The target is an acyl carrier protein from Bacteroidota.

Target sequence: MKEELLYKIAEILEEDEITIEDELNGFDEWDSLTGLSIIALVDSEYNKTLSNEQIKQFVTVGDLVAFILE

Starting antibody Fv, numbered sequentially along each chain: VH: EVQLVQSGAEVKKPGESLKISCKGSGYSLSVSSIGWVRQMPGEGLEWLGIIDFYDRDAKYSPSFQGQVTISVDKSINTAYLHWSSLKASDTAMYFCARVREIILRGYLIPTSSDPWGQGTLVTVSS VL: EIQMTQSPSTLSASVGDRVTITCRASQSNELSLAWYQQKPGKAPKLLIYKATTLHSGVPSRFSASGSGTEFTLTISGLQPDDFATYYCQQFYDYLAAFGQGTKVEIK

Predicted structure:
């Protein structure tokens, strides 16, 4: 679950390597479009609703993962 | 900022049980892994094992398998190291540390331990 | 079955010296190779991870190199704060091993 989720987040961000401690704003690909891709992933595979406003409040990859796996 | 705060020093007798704790502060450990390290008096560092908070899966170094139990309580952001029956040879300093991981090509790879707890001195004597 | 062999066991040096500590791993995995500093009665502090990457806040006089099974930590211009014990560590599939440690003492 955690490993699979991190892998999918890395794919969306187009990164070969990420960590839980990485800041989302540090990724070149972190933008509105990738944010929408995350929202779609969370809805379809984790049965959760994530708003645009919520996603903007996350600071790190770990914040995002903790919310999704909650 | 992440901090790990360990429970206080313990003085015990052989055969007694003990559970020491490592509490996370500054963020949730719910998706983190915590390792435990032993340092016997005057000796180097020894890896005991690791636990993932999410799936509660503990992995032990072979020389410690069956001697200690590693567990977590997600509701209070805390990891534990537990002995059911202490031996004098368990006298040591015990550290917890967050294991940092990367995801690379679909695999989680541990890279380092940071931060560390301050340590818990356990003394077991008659 | 990870084995880490660290040398030397003890090293005497003066402030300003360049010191080098060597660590040999039984298996190659640079991504999981780290170096730590420990002072008596204190928790270890991370210096280097992924074999060569300097951890945030660590002075630039610390550097590391190596690949395969042989790795080095170098302190260029030793300072009083650097007298401590140093450990290398490697993970292999969530099992880990530390080197035996190198005590850097004042000459």
């Amino acid at each position: 679950m955690k490993e699979e989720l991190l892998y999918k987040i890395a794919e969306i961000l187009e990164e070969d390597e990420i960590t839980i401690e990485d800041e989302l704003n540090g990724f070149d690909e972190w933008d509105s479009l990738t944010g929408l891709s995350i929202i779609a992933l969370v809805d379809s595979e984790y049965n959760k609703t994530l708003s645009n406003e919520q996603i903007k409040q996350f600071v790190t990859v770990g914040d995002l993962v903790a919310f999704i796996l909650e | 900022e992440v901090q790990l705060v360990q429970s206080g020093a313990e003085v015990k007798k052989p055969g007694e049980s003990l559970k020491i704790s490592c509490k996370g502060s500054g963020y949730s450990l719910s998706v983190s892994s915590i390792g435990w390290v032993r340092q016997m008096p005057g000796e180097g560092l020894e890896w005991l094992g690791i636990i993932d908070f999410y799936d509660r899966d503990a992995k032990y170094s072979p020389s410690f398998q069956g001697q200690v139990t590693i567990s977590v309580d997600k509701s209070i952001n805390t990891a534990y190291l537990h002995w059911s029956s202490l031996k004098a040879s368990d006298t040591a300093m015990y550290f917890c540390a967050r294991v940092r991981e990367i995801i690379l090509r679909g695999y989680l790879i541990p890279t380092s331990s940071d931060p560390w707890g301050q340590g818990t001195l356990v003394t077991v004597s008659s | 079955e990870i084995q880490m062999t660290q040398s030397p066991s003890t090293l005497s040096a003066s402030v300003g010296d360049r010191v080098t500590i060597t660590c040999r791993a039984s298996q190659s995995n640079e991504l999981s190779l780290a170096w730590y500093q420990q002072k008596p009665g204190k928790a270890p502090k991370l210096l280097i991870y992924k074999a060569t990457t300097l951890h945030s806040g660590v002075p630039s006089r610390f550097s590391a190199s190596g690949s395969g099974t042989e790795f080095t930590l170098t302190i260029s211009g030793l300072q009083p704060d650097d007298f401590a014990t140093y450990y290398c560590q490697q993970f292999y599939d969530y099992l880990a091993a530390f080197g035996q440690g190198t005590k850097v003492e004042i000459k």

All structures and binding effects described here are computed predictions, and none has been measured.

## Round 1

Heavy-chain Leu104Asp leaves predicted binding about the same, and the starting design remains the current lead. Leucine rests against target Glu17, whereas aspartate brings a like charge close to it. Heavy-chain Tyr54 also loses contact with target Met1. The contacts do not explain why these changes are tolerated.

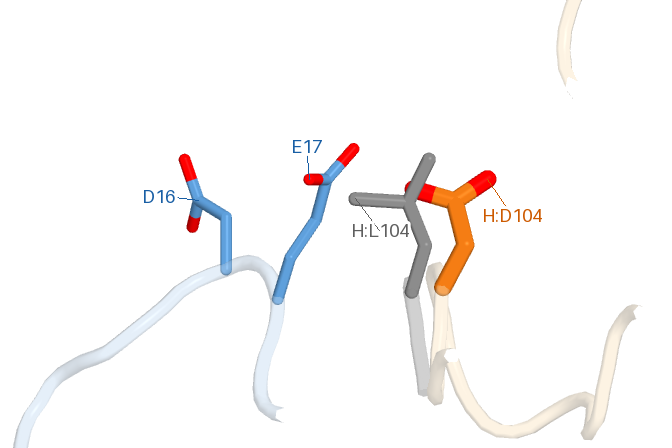
Heavy-chain Leu104Asp beside target Asp16 and Glu17, with the old side chain gray, the new one orange and target residues blue. These views use one predicted model apiece and draw its polar contacts as dashes; a bond that most other predictions lack is treated as absent in the text.

## Round 2

Heavy-chain Ile103Leu/Tyr107Arg is predicted to bind better and becomes the current lead. Leu103 keeps the isoleucine's packing against target Leu6, Tyr7 and Ile18 and its main-chain hydrogen bond with Ile18, but no longer touches Glu3. Arg107, like the tyrosine, only grazes target Glu3. Leucine may fit the hydrophobic patch better, or arginine may complement the acidic surface, but their effects cannot be separated.

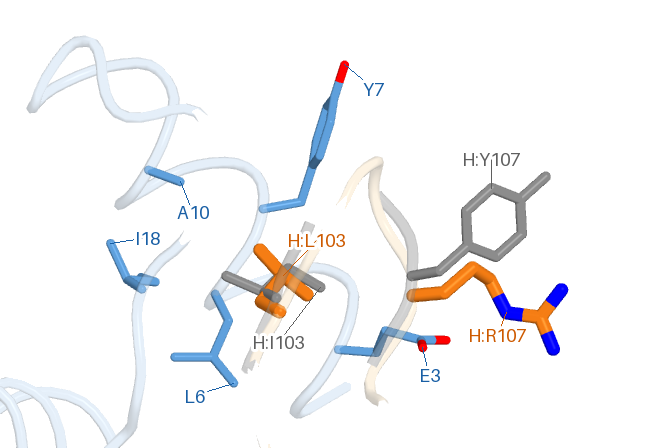
Heavy-chain Ile103Leu/Tyr107Arg with target Glu3, Leu6, Tyr7 and Ile18.

## Round 3

Heavy-chain Tyr27Val scores level with the current lead and is not kept. Neither side chain makes a lasting target contact in these models, which may explain why the ring is dispensable.

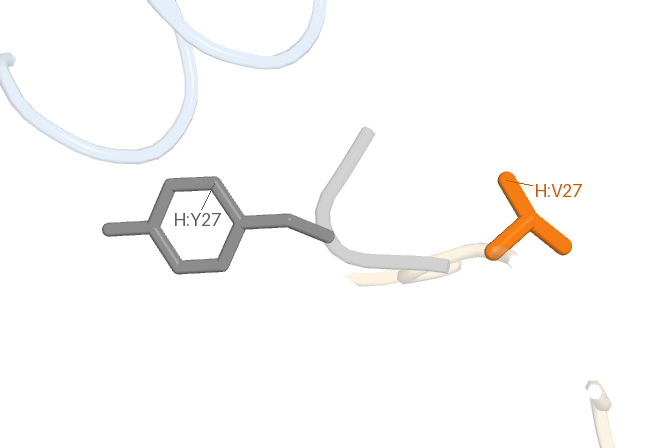
Heavy-chain Tyr27Val, with the old binder overlaid on the new pose and no target residue near enough to draw.

## Round 4

Heavy-chain Ser28His is predicted to stabilize the complex and is carried forward. Serine has no consistent contact, while histidine lies against target Gly62, Asp63 and Ala66 and hydrogen-bonds to Asp63, including its backbone. The ring probably helps by covering a helix surface that serine cannot span. In CDR-H3, heavy-chain Arg105 gains a main-chain hydrogen bond with target Asp16.

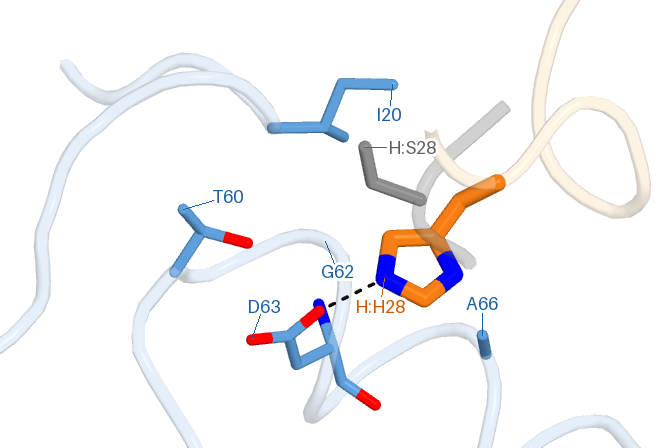
Heavy-chain Ser28His with target Gly62, Asp63 and Ala66.

## Round 5

Heavy-chain Ser32Arg/Tyr54Trp is a far poorer predicted binder and is rejected. In the current lead, Ser32 skims target Lys2 and Ile20, and Tyr54 sits against Met1 and Leu69. The variant cannot be placed reliably on the target, so its contacts are unknown. Crowding by either larger side chain, or repulsion between arginine and target Lys2, is plausible.

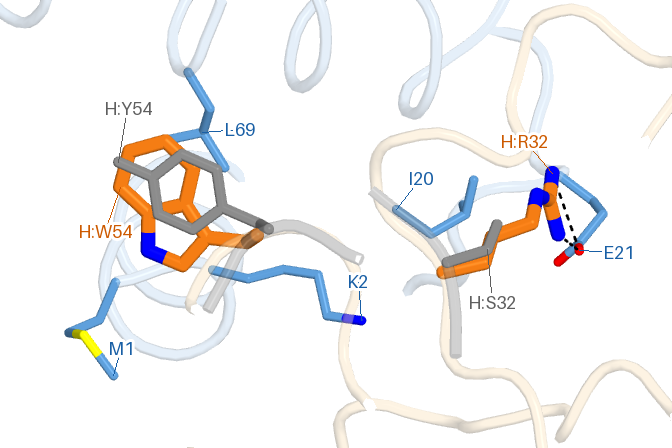
Heavy-chain Ser32Arg/Tyr54Trp with target Met1, Lys2, Ile20 and Leu69.

## Round 6

Heavy-chain Tyr27Arg/His28Phe/Val31Ile scores above the current lead and replaces it. Tyr27, which by now contacts target Ile20, Glu21 and Thr60, gives way to an arginine that forms a salt bridge with Asp63. Phe28 gives up histidine's hydrogen bonds but covers target Ile20, Thr60, Gly62 and Asp63. Ile31 retains a backbone hydrogen bond to target Lys2 and contact with Val65, exchanging Ala66 for Ile20 and Gly62. CDR-H1 appears to benefit jointly from nonpolar packing and an adjacent charge pair.

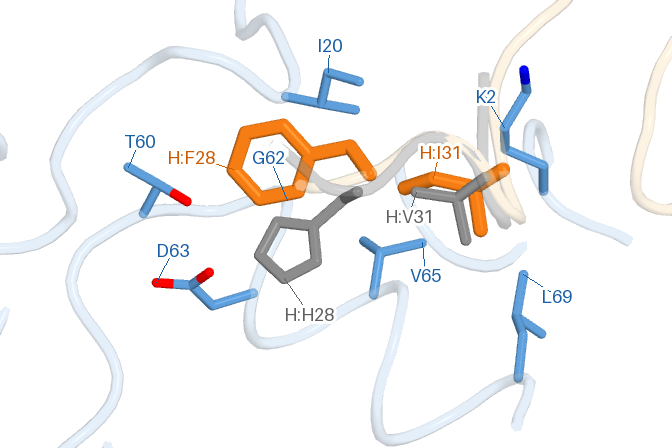
Heavy-chain His28Phe and Val31Ile with target Lys2, Ile20, Thr60, Gly62, Asp63 and Val65.

## Round 7

Heavy-chain Phe28Trp/Ile31Met/Arg107Tyr is computed to be unfavorable and is dropped. Trp28 still covers target Ile20, Thr60 and Gly62 and adds hydrogen bonds to Thr60 and Asp63. Met31 shifts from target Ile20 and Gly62 toward Ala66 and Leu69. Tyr107 forfeits the salt bridge that Arg107 now makes with target Glu3. Either loss could outweigh the new hydrogen bonds, though no mutation is isolated.

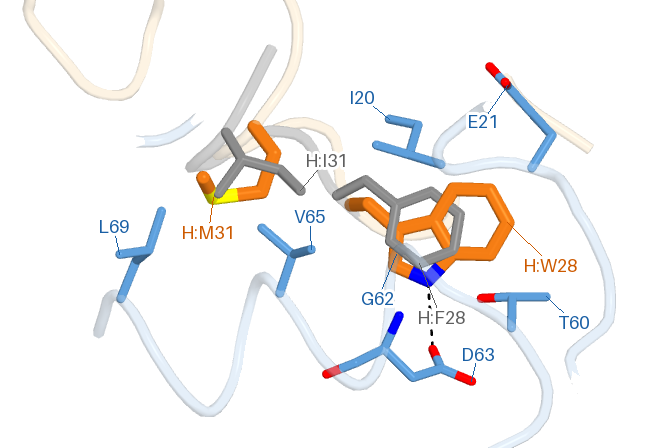
Heavy-chain Phe28Trp and Ile31Met with target Ile20, Thr60, Gly62, Asp63, Val65 and Leu69.

## Round 8

With heavy-chain Ser30Thr/Ser33Gly, predicted binding is essentially unchanged, and the current lead stands. The serines only brush target Ala66 and Lys2, respectively, and their replacements make no persistent contact. Both positions seem peripheral.

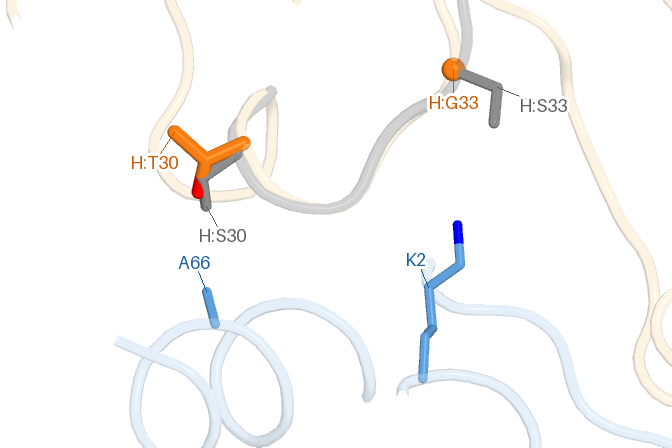
Heavy-chain Ser30Thr/Ser33Gly with target Lys2 and Ala66.

## Round 9

Heavy-chain Ser33Trp is computed to be neutral and is not adopted. Despite its size, tryptophan makes only the same marginal contact with target Lys2. The salt bridge from heavy-chain Asp52 to that lysine disappears, while heavy-chain Leu108 gains contact with target Leu6. These shifts may offset each other.

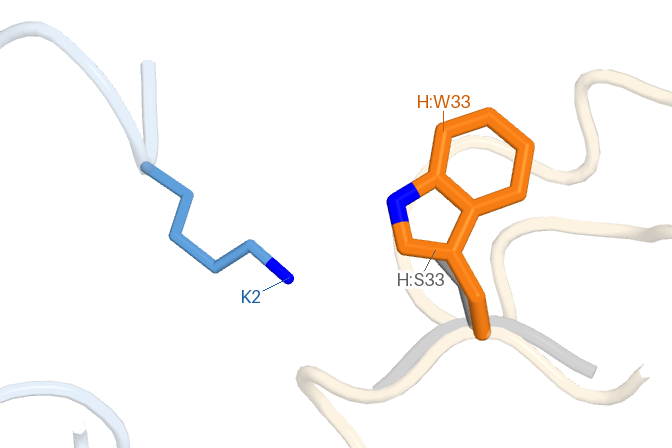
Heavy-chain Ser33Trp near target Lys2.

## Round 10

Heavy-chain Ser30Tyr/Tyr54Asp/Leu108Arg is predicted to bind much worse and is discarded. Tyr30 gains packing against target Ala66, but Asp54 largely abandons Met1 and Leu69. Arg108 loses leucine's backbone hydrogen bond to target Glu3 and puts a positive charge beside Lys2. Lost hydrophobic coverage and repulsion are both likely costs, and a new salt bridge from heavy-chain Arg105 to target Asp16 does not compensate.

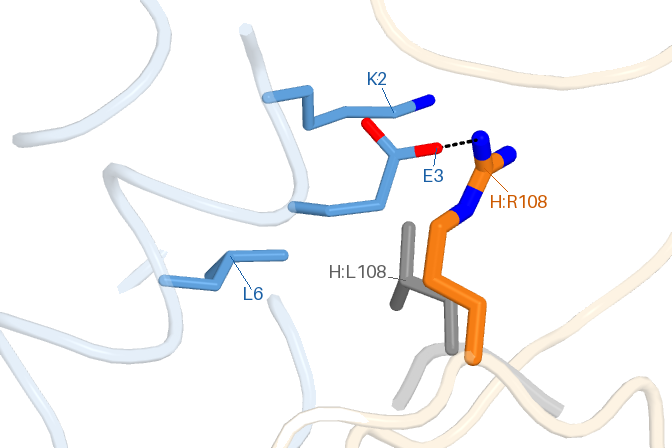
Heavy-chain Leu108Arg with target Lys2, Glu3 and Leu6.

## Round 11

Heavy-chain Phe28Ser/Arg107Tyr scores below the current lead, which is retained. Of the target surface under the phenyl ring, Ser28 keeps only a glancing contact with Ile20. Tyr107 again lacks the salt bridge to target Glu3, so lost packing, lost charge pairing or both could be responsible.

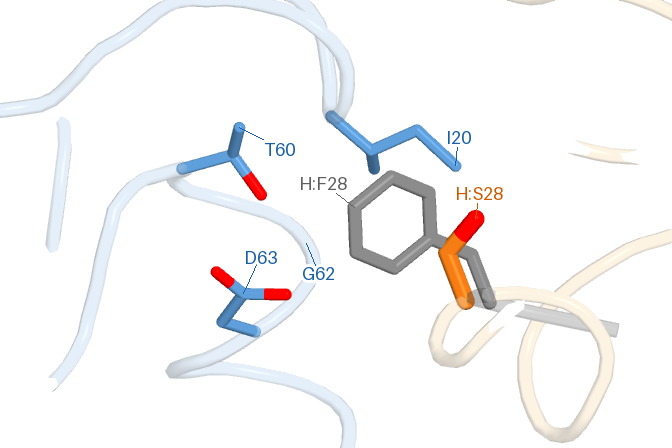
Heavy-chain Phe28Ser with target Ile20, Thr60, Gly62 and Asp63.

## Round 12

Heavy-chain Phe28Ser/Ile31Val/Arg107Tyr is predicted to destabilize the complex strongly and is set aside. Ser28 and Tyr107 contribute almost no contact, and Val31 touches target Ala66 instead of Gly62. Only Ile31Val distinguishes this variant from that of round 11, so the larger penalty suggests that isoleucine's extra carbon matters, at least when the neighboring ring is absent.

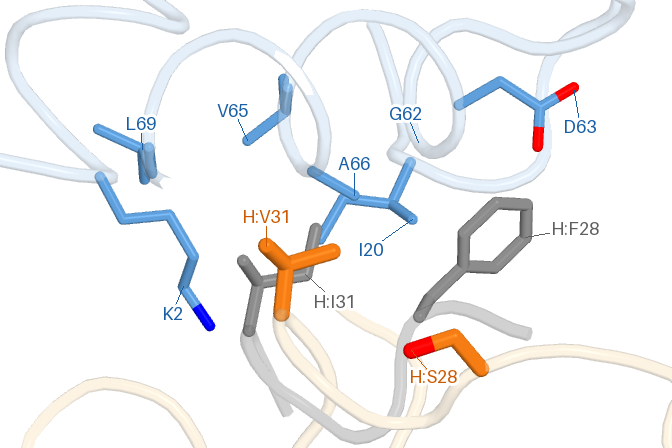
Heavy-chain Phe28Ser and Ile31Val with target Lys2, Ile20, Gly62, Val65 and Ala66.

## Round 13

Heavy-chain Phe28Ser alone is predicted to bind worse and is not retained. Serine holds none of the ring's contacts with target Ile20, Thr60, Gly62 and Asp63. This isolates a contribution from Phe28 and shows that the decline in round 11 need not involve position 107.

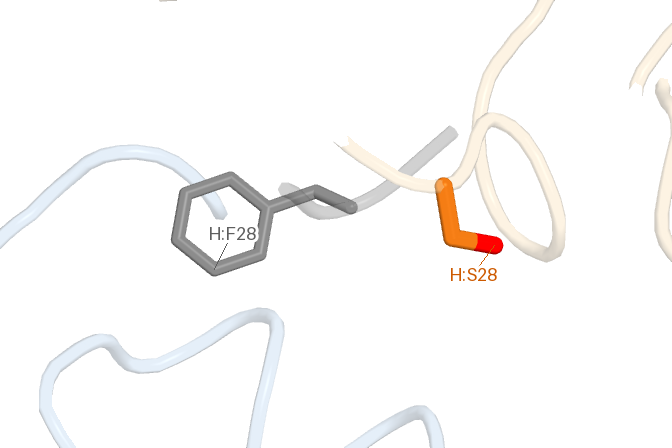
Heavy-chain Phe28Ser, with the old binder overlaid on the new pose and no target residue within drawing range.

## Round 14

Heavy-chain Asp57Thr/Leu104Arg/Asp114Glu is a better predicted binder and becomes the current lead. Arg104 preserves leucine's packing against target Glu17 and adds a salt bridge to it. Meanwhile, the bridges from light-chain Lys50 to target Glu17 and from heavy-chain Asp52 to target Lys2 are lost. Positions 57 and 114 make no stable contact before or after. Arg104 is the most visible candidate for the gain, but it is not tested alone, and the neutral aspartate of round 1 suggests that charge is not the whole explanation.

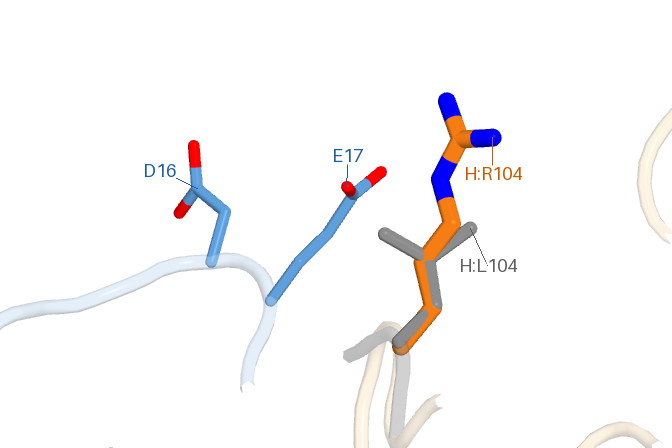
Heavy-chain Leu104Arg with target Asp16 and Glu17.

## Round 15

Heavy-chain Arg27Asn/Arg104Trp/Leu108Asp scores far below the current lead and is rejected. Asn27 loses arginine's hydrogen bond to target Thr60 and salt bridge to Asp63. Trp104 lies against target Glu17 but cannot pair with its charge, a role that light-chain Lys50 resumes. Asp108 keeps the backbone hydrogen bond to target Glu3, but places a like charge beside it and loses packing against Lys2 and Leu6. All three mutations plausibly suit this acidic target less well.

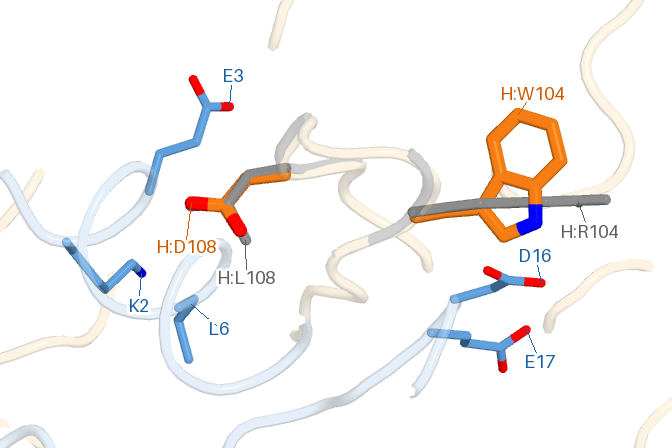
Heavy-chain Arg104Trp and Leu108Asp with target Lys2, Glu3, Leu6 and Glu17.

## Round 16

Heavy-chain Phe28Ser, applied to the updated lead, is computed to be unfavorable and is dropped. Phenylalanine here spans target Ile20, Glu21, Thr60, Gly62 and Asp63, while serine reaches only Gly62. The preference for the ring thus holds in both backgrounds.

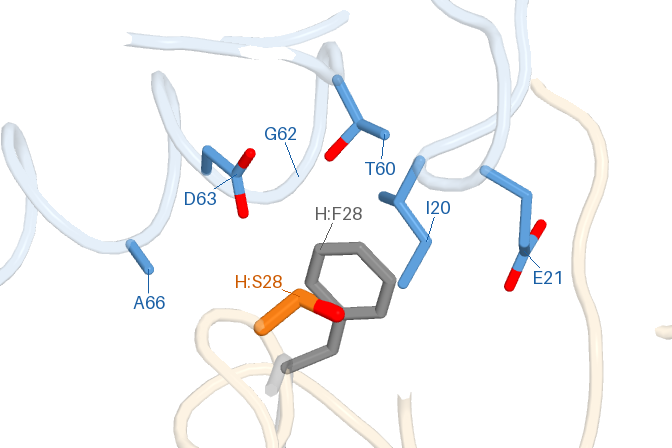
Heavy-chain Phe28Ser with target Ile20, Glu21, Thr60, Gly62 and Asp63.

## Round 17

Heavy-chain Arg27Tyr/Phe28Ser/Ile31Val, which restores the starting CDR-H1, is predicted to bind far worse and is not kept. Tyr27 loses the polar links to target Thr60 and Asp63, Ser28 disengages, and Val31 no longer reaches Gly62. The salt bridges from heavy-chain Asp52 and light-chain Lys50 return without rescuing the design. The penalty exceeds that of Phe28Ser alone, implying that Arg27, Ile31 or both also contribute.

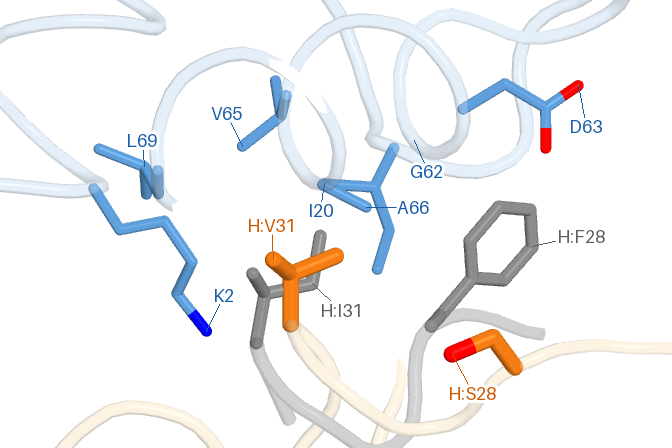
Heavy-chain Phe28Ser and Ile31Val with target Ile20, Gly62, Asp63, Val65 and Ala66.

## Round 18

Heavy-chain Arg27Gln/Ile31Met/Glu101Lys is computed to be highly unfavorable, and the current lead stays. No dependable binding geometry emerges, so only the old contacts can guide interpretation. Glutamine cannot reproduce the salt bridge from Arg27 to target Asp63, and methionine changes the shape presented to Ile20 and Val65. Glu101Lys replaces the partner of target Lys2 with a like charge and may repel it.

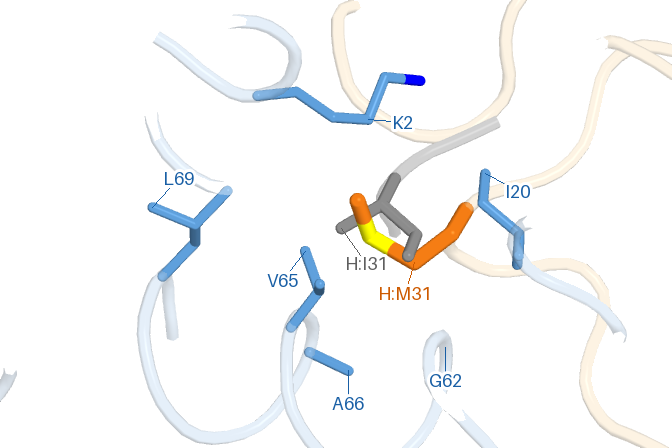
Heavy-chain Ile31Met with target Lys2, Ile20, Gly62, Val65 and Ala66.

## Final design

The best design is that of round 14, which has a confidently modeled interface and is predicted to bind far better than the start. It carries heavy-chain Tyr27Arg/Ser28Phe/Val31Ile/Asp57Thr/Ile103Leu/Leu104Arg/Tyr107Arg/Asp114Glu.

Final sequence: VH: EVQLVQSGAEVKKPGESLKISCKGSGRFLSISSIGWVRQMPGEGLEWLGIIDFYDRTAKYSPSFQGQVTISVDKSINTAYLHWSSLKASDTAMYFCARVREILRRGRLIPTSSEPWGQGTLVTVSS VL: EIQMTQSPSTLSASVGDRVTITCRASQSNELSLAWYQQKPGKAPKLLIYKATTLHSGVPSRFSASGSGTEFTLTISGLQPDDFATYYCQQFYDYLAAFGQGTKVEIK

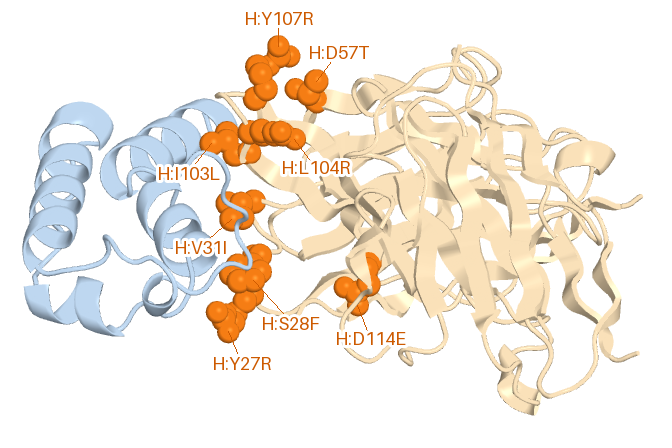
The final complex, with the target pale blue, the binder pale orange and side chains that differ from the start as orange spheres.

The predictions favor hydrophobic packing bordered by matched charges. The best-supported feature is a ring at heavy-chain position 28, here phenylalanine, over target Ile20, Thr60, Gly62 and Asp63, with Ile31 filling the adjacent space toward Val65. Heavy-chain Leu103 covers target Leu6, Tyr7 and Ile18, Leu108 covers Lys2, Glu3 and Leu6, and Tyr54 covers Met1 and Leu69. Heavy-chain arginines at 27, 98, 104 and 107 pair with target Asp63, Glu21, Glu17 and Glu3, respectively, while heavy-chain Glu101 pairs with target Lys2.

The predictions disfavor serine at heavy-chain position 28. On evidence from combined mutations only, they also argue against valine or methionine at 31, either charge at 108, aspartate at 54, removal of Arg27, and positive charge near target Lys2. Added bulk at heavy-chain position 33 brings no predicted benefit.